The target is the co-chaperone DjlA N-terminal domain-containing protein.

Target sequence: MLNSEKIGNEFYQNLGKLFYAVAMADNNVRPIEIKRLRKYVRQHWLDIDEVEDEFHTDAAYQIEIVFDWLNGEEKYSEEYFKEFKEFYKEHPEKFTEPIKKLVVETAESIAKSFAGKNRSEMLAIFKLKQLFNH

Starting minibinder: SPLSPEDRAVVREKQARLLDNPNLDADAMAKELFDYYGHDAIAAVSILFDVRDLALEKMDAAGASDAAKESLLRRFDAVYDHISAYFDEWLASQ

Structure prediction before any mutation:
Amino acid sequence: MLNSEKIGNEFYQNLGKLFYAVAMADNNVRPIEIKRLRKYVRQHWLDIDEVEDEFHTDAAYQIEIVFDWLNGEEKYSEEYFKEFKEFYKEHPEKFTEPIKKLVVETAESIAKSFAGKNRSEMLAIFKLKQLFNH
Amino acid sequence: SPLSPEDRAVVREKQARLLDNPNLDADAMAKELFDYYGHDAIAAVSILFDVRDLALEKMDAAGASDAAKESLLRRFDAVYDHISAYFDEWLASQ
């Protein structure tokens, strides 16, 4: 009998792609950006199903696993923004308003560590907001 | 990356205000940029980064202190935050 665990993993995996695209927008992922992502995963993403833990504590760590794997490949950031966009368009029901808010806040946390110097990262946040409101 | 003459004029005017006004009305500048670019936050913010870059370039050429640059960046951040808030308001109204 198939269960929904694979779909839950894909959700968090695609969040990893998005956050990598934000951090890599200027072609350089910095240690502080990795630290900010890990903080948000532990403080916010692990707790989104706190009552039942239905999305599995391991599944939310997929954000970090995918991010770290992509960082090792140093791929172009726009490729992974497009992959997230395609996932969002195919599964918009997974993105409730609280989830969209948390996604944007996580991306902003990553990018604000470079607010004075990271044009590309901040512009990616506006692209994300546009995506979520269309 | 080359700016149009119109965009360059905007950048020059806004960077002069950013440089010369420690008590800049960041809300006013943000609204000017957001409205001028037709509520296109990507365009407005992209131009605001050009404003920042030109202001910092001029500060470097003048030998400005780190403290002066930090003060400029706080003013830039305030303008950025106001543009972001106007964009959120605009999106909610559509």
């Amino acid at each position: 009998m198939l269960n929904s665990e694979k779909i839950g993993n894909e959700f968090y995996q695609n969040l990893g792609k998005l956050f990598y695209a934000v951090a890599m927008a200027d072609n350089n992922v910095r240690p502080i950006e990795i630290k900010r992502l890990r903080k948000y995963v532990r403080q916010h993403w692990l707790d989104i199903d706190e009552v039942e833990d239905e999305f599995h504590t391991d599944a939310a760590y997929q954000i970090e696993i995918v991010f770290d794997w992509l960082n090792g490949e140093e791929k172009y950031s726009e490729e992974y923004f497009k992959e997230f966009k395609e996932f969002y368009k195919e599964h918009p029901e997974k993105f409730t308003e609280p989830i969209k808010k948390l996604v944007v806040e996580t991306a902003e946390s990553i990018a604000k560590s470079f607010a004075g110097k990271n044009r590309s990262e901040m512009l990616a946040i506006f692209k994300l907001k546009q995506l979520f409101n269309h | 990356s080359p700016l149009s003459p119109e965009d360059r004029a905007v950048v020059r005017e806004k960077q002069a205000r950013l440089l010369d006004n420690p008590n800049l009305d960041a809300d006013a500048m943000a609204k000017e940029l957001f409205d001028y670019y037709g509520h296109d936050a990507i365009a407005a913010v992209s131009i605001l980064f050009d404003v920042r870059d030109l202001a910092l370039e001029k500060m470097d050429a003048a030998g400005a202190s780190d403290a002066a640059k930090e003060s400029l960046l706080r003013r830039f951040d305030a303008v950025y935050d106001h543009i972001s808030a106007y964009f959120d308001e605009w999106l909610a109204s559509q």

Every structure and binding effect here is a computed prediction, not a measurement.

We begin with A64→K + D77→N + Y80→F in the binder. Neither A64, in a loop, nor D77, on helix 4, has a steady partner, while Y80 rests on the target's M122 and F126. Think of this variant as a predicted upgrade to binding; it becomes our baseline. F80 keeps both partners and, along with N77, reaches target K117. Binder D81 gains a salt bridge to that lysine, though S84 loses its hydrogen bond to target K129. Engaging K117 probably helps, but no single mutation can take the credit.

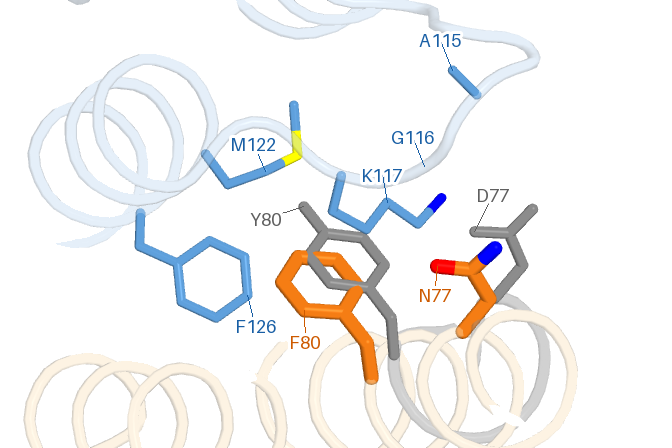
Y80→F + D77→N near target K117, M122 and F126, with old side chains gray, new ones orange and target residues blue. These views use one predicted model apiece and draw its polar contacts as dashes; the description keeps to bonds found in a majority of the models.

Next comes S46→T + N77→R + F87→V. S46, on binder helix 3, makes a backbone hydrogen bond with target R119, while N77 touches target K117 and F87 meets target F126 and K129. The binder is now expected to bind far less readily. No reliable pose emerges; perhaps valine is too small to replace the ring.

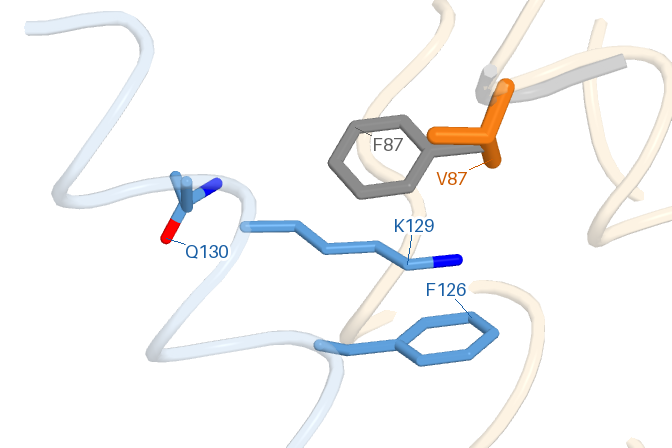
F87→V, overlaid on the earlier pose, near target F126, K129 and Q130.

In I42→H + F76→I + D81→N, the original isoleucine lies against target F126 and K127, and the other two hold target K117. Relative to the baseline, predicted binding deteriorates sharply. The placement is uncertain, but trading away a nonpolar contact and a salt bridge could weaken two parts of the site at once.

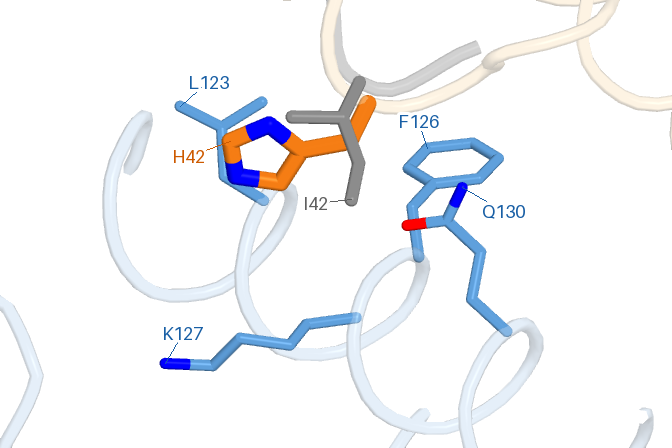
I42→H beside target L123, F126, K127 and Q130.

Now take V45→Y + N77→Y + D88→W. On the target, V45 touches F126, N77 touches K117, and D88 pairs with K129. This is likely a major setback. There is no dependable pose, and I suspect that three large rings crowd the interface while a charge pair disappears.

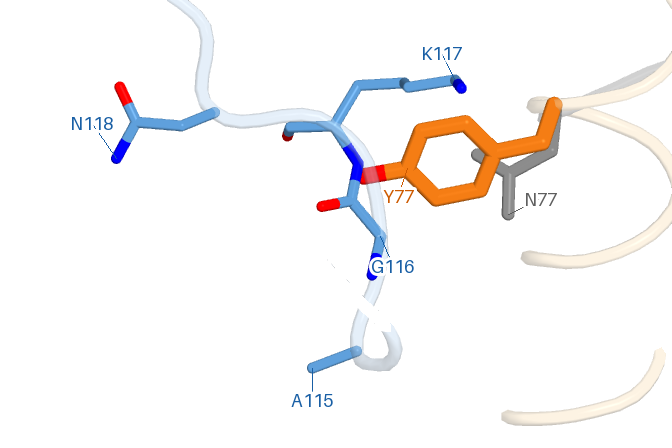
N77→Y, overlaid on the earlier pose, near target A115 through N118.

With D40→T + D50→N + D88→S, we replace a loop residue that has no steady contact and two acids that pair with target R119 and K129. This variant may well bind far less tightly than the baseline. It finds no convincing position, plausibly because neutral side chains cannot balance those positive charges.

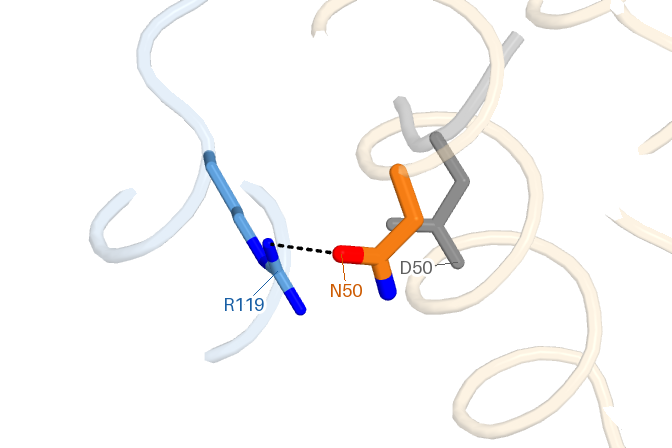
D50→N beside target R119.

Consider D40→I + V45→L + F80→R. D40 has no regular partner, V45 meets target F126, and F80 spans target K117, M122 and F126. Think of it as a large predicted downgrade. The geometry is unresolved, but arginine would bring positive charge onto a nonpolar patch beside a lysine.

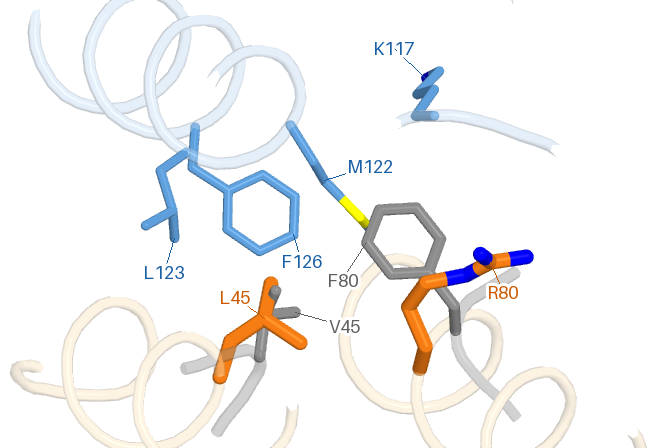
F80→R + V45→L near target K117, M122, L123 and F126.

D40→M + N77→D + S84→L changes that same loop position, the asparagine against target K117, and a serine that just grazes target F126 and K129. The modelled binder now binds much less readily. Yet D77 hydrogen-bonds to the backbone of target G116 and K117, L84 touches target M122, F126 and K129, and binder L73 reaches G116. Meanwhile, binder F76 leaves K117 and F80 leaves F126. The added contacts may not make up for that lost aromatic packing.

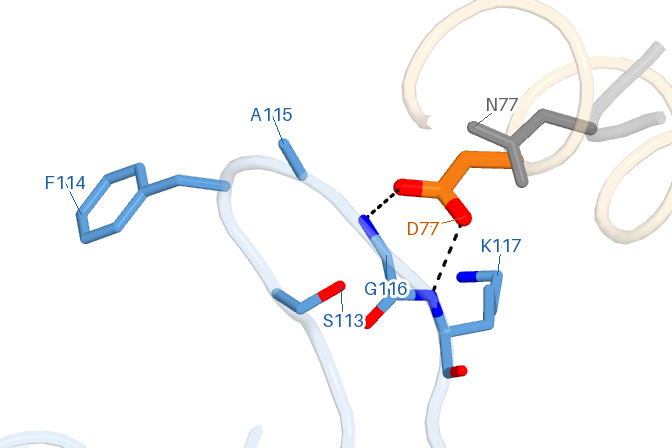
N77→D beside target S113 through K117.

Our next variant is R52→Y + N77→E + L91→H. R52 hydrogen-bonds to the backbone of target K117, N77 rests on that lysine, and L91 lies along target K129 and N133. Against the baseline, computed binding falls steeply. With no trustworthy pose, I can only suggest that the hydrogen bond or the leucine's packing is missed.

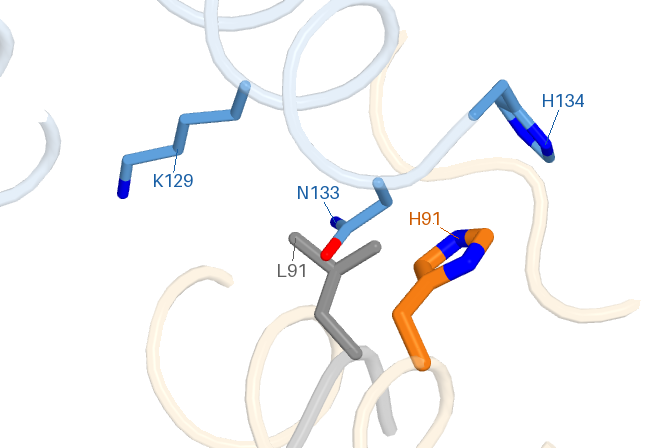
L91→H near target K129, N133 and H134.

What about S46→W + F49→K + S84→L? The serines sit by target R119 and F126, respectively, while F49 covers target K117, N118, R119 and M122. The combination is likely a severe setback. No clear arrangement emerges; lysine would put a like charge between K117 and R119, and tryptophan may not fit.

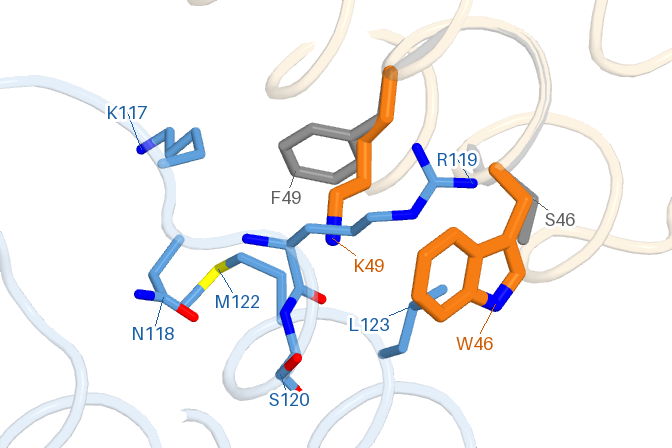
F49→K + S46→W, overlaid on the earlier pose, near target K117, R119, M122 and L123.

S46→N + N77→V revisits the serine bonded to target R119 and the asparagine touching target K117. This variant may well bind about as tightly as the baseline, which we keep. N46 retains the backbone bond, adds another hydrogen bond to R119 and reaches target L123, while V77 only brushes target G116 and K117. A gain and a loss may cancel, or neither may matter much.

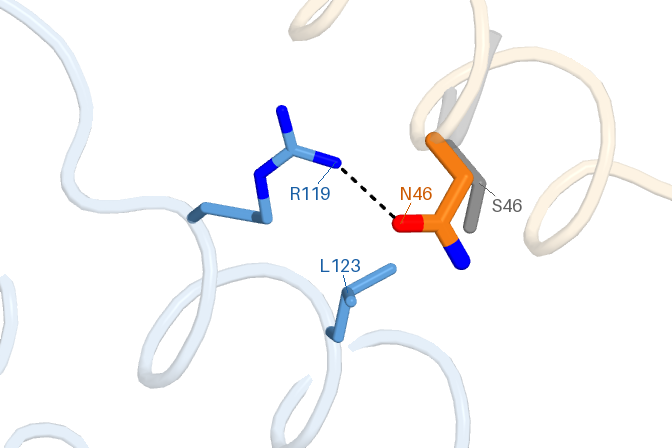
S46→N beside target R119 and L123.

In I42→T + L91→R, we replace nonpolar residues that contact target F126 and K127, and target K129 and N133, respectively. Think of this as a substantial downgrade in predicted binding. T42 exchanges its packing for hydrogen bonds to target Q130, and R91 keeps its neighbors but brings positive charge close to K129. Lost packing and repulsion probably outweigh the new bonds.

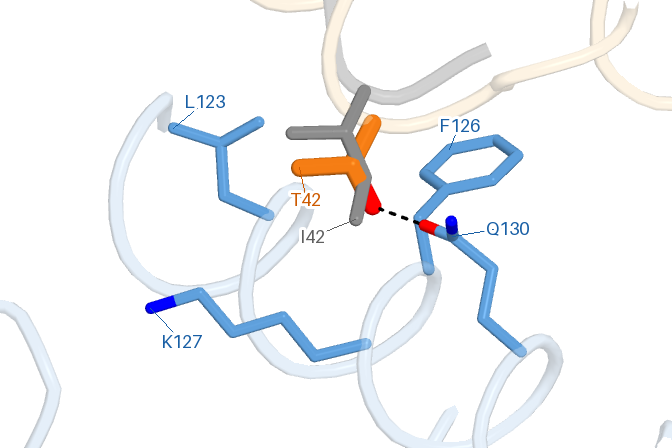
I42→T near target L123, F126, K127 and Q130.

F49→Q + F87→R replaces two rings, one over target K117, N118, R119 and M122, the other against target F126 and K129. The binder is now predicted to bind far less readily. Its pose is in doubt, but flexible polar side chains are presumably poor substitutes for those broad nonpolar faces.

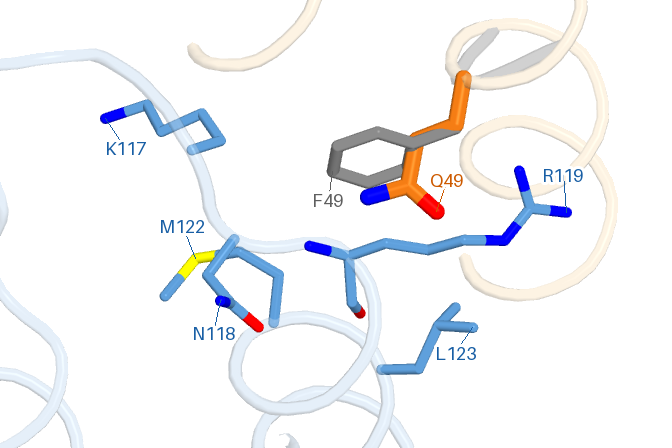
F49→Q, overlaid on the earlier pose, near target K117, N118, R119 and M122.

Turn to A41→G + S46→D, both on helix 3. A41 touches target F126, and S46 has its backbone bond with target R119. Relative to the baseline, predicted binding improves, so we carry both mutations forward. D46 keeps that bond, adds a salt bridge to R119 and rests against target L123. G41 hardly reaches F126, and binder F87 loses contact with target K129. The extra charge pair is the likelier explanation, though the two mutations are not tested separately.

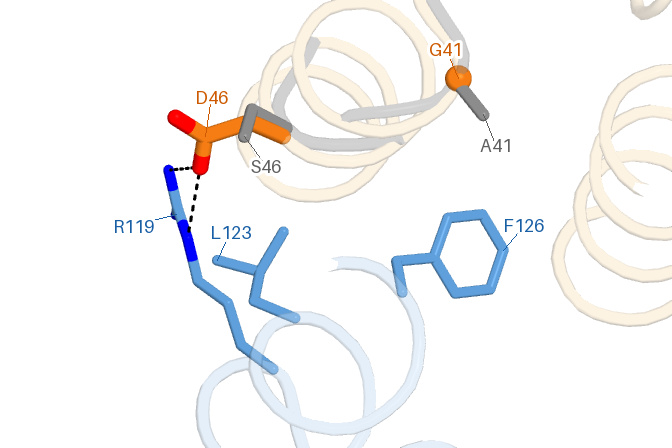
S46→D + A41→G near target R119, L123 and F126.

From this new baseline comes D46→S + S84→F. D46 engages target R119 and L123, and S84 now sits against target F126. The pair is likely a setback. S46 retains only the backbone bond, while F84 contacts target I125, F126 and K129. That fits a useful role for the salt bridge, although the larger ring could carry its own cost.

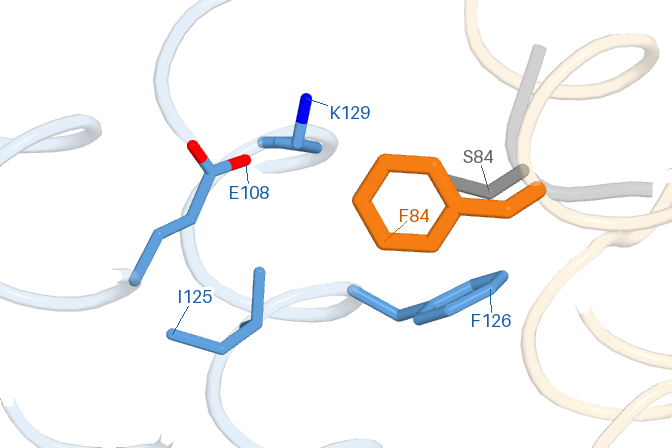
S84→F near target E108, I125, F126 and K129.

In F87→Y + D88→Y, the original ring touches target F126 and the acid pairs with target K129. This variant may well bind much less tightly than the baseline. Y87 meets target F126 and Q130, Y88 meets target K129 and N133, and binder L73 reaches target A115. But the salt bridges from binder positions 81 and 88 vanish, I42 leaves target K127, and D46 leaves target L123. Such distant losses suggest that the whole binder shifts.

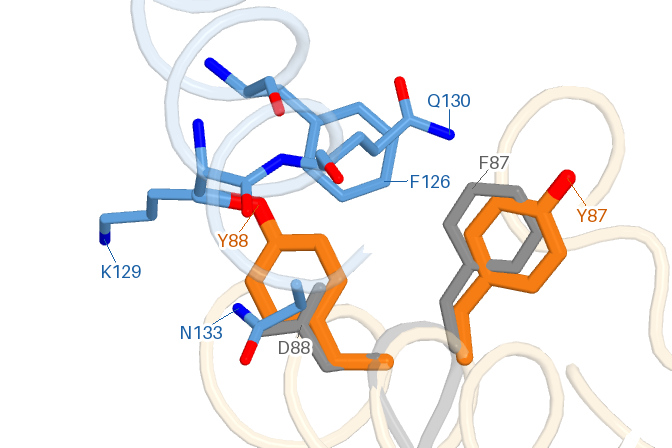
D88→Y + F87→Y near target F126, K129, Q130 and N133, with the old binder overlaid on the new pose.

Now consider D50→E + F80→E + D88→L. The aspartates pair with target R119 and K129, and F80 lies across target K117, M122 and F126. Think of it as a large expected downgrade. No credible pose results; burying a charge against M122 and F126 is probably costly, as is leaving K129 without its acid.

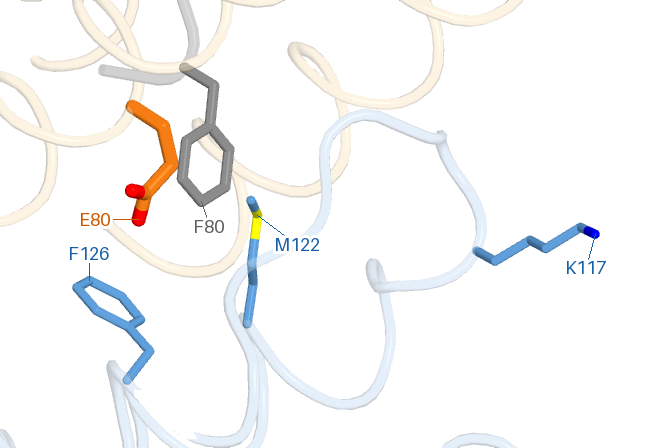
F80→E near target K117, M122 and F126.

The best design therefore carries A41→G + S46→D + A64→K + D77→N + Y80→F. It is predicted to bind far better than the start, with a confidently modelled interface.

Final sequence: SPLSPEDRAVVREKQARLLDNPNLDADAMAKELFDYYGHDGIAAVDILFDVRDLALEKMDAAGKSDAAKESLLRRFNAVFDHISAYFDEWLASQ

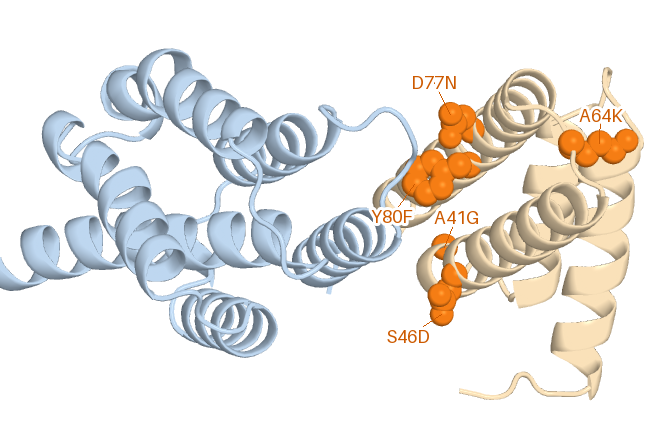
The final complex, with the target pale blue, the binder pale orange and side chains that differ from the start as orange spheres.

So what does this target want? The predictions favor a nonpolar core bordered by acids. Binder I42, V45, F80 and F87 gather around target F126, with a small serine at 84, while F49 and F80 cover target M122 and L91 lies along target K129, Q130 and N133. Binder D46, D50 and D53 pair with target R119, D81 with target K117, and D88 with target K129. Binder R52, F76 and N77 also hold K117.

The predictions disfavor polar or charged replacements in the core, removal of those acids, new positive charge near the target's lysines and arginine, and extra bulk that displaces existing contacts. Because every variant combines mutations, treat these as patterns across designs, with each position's share still uncertain.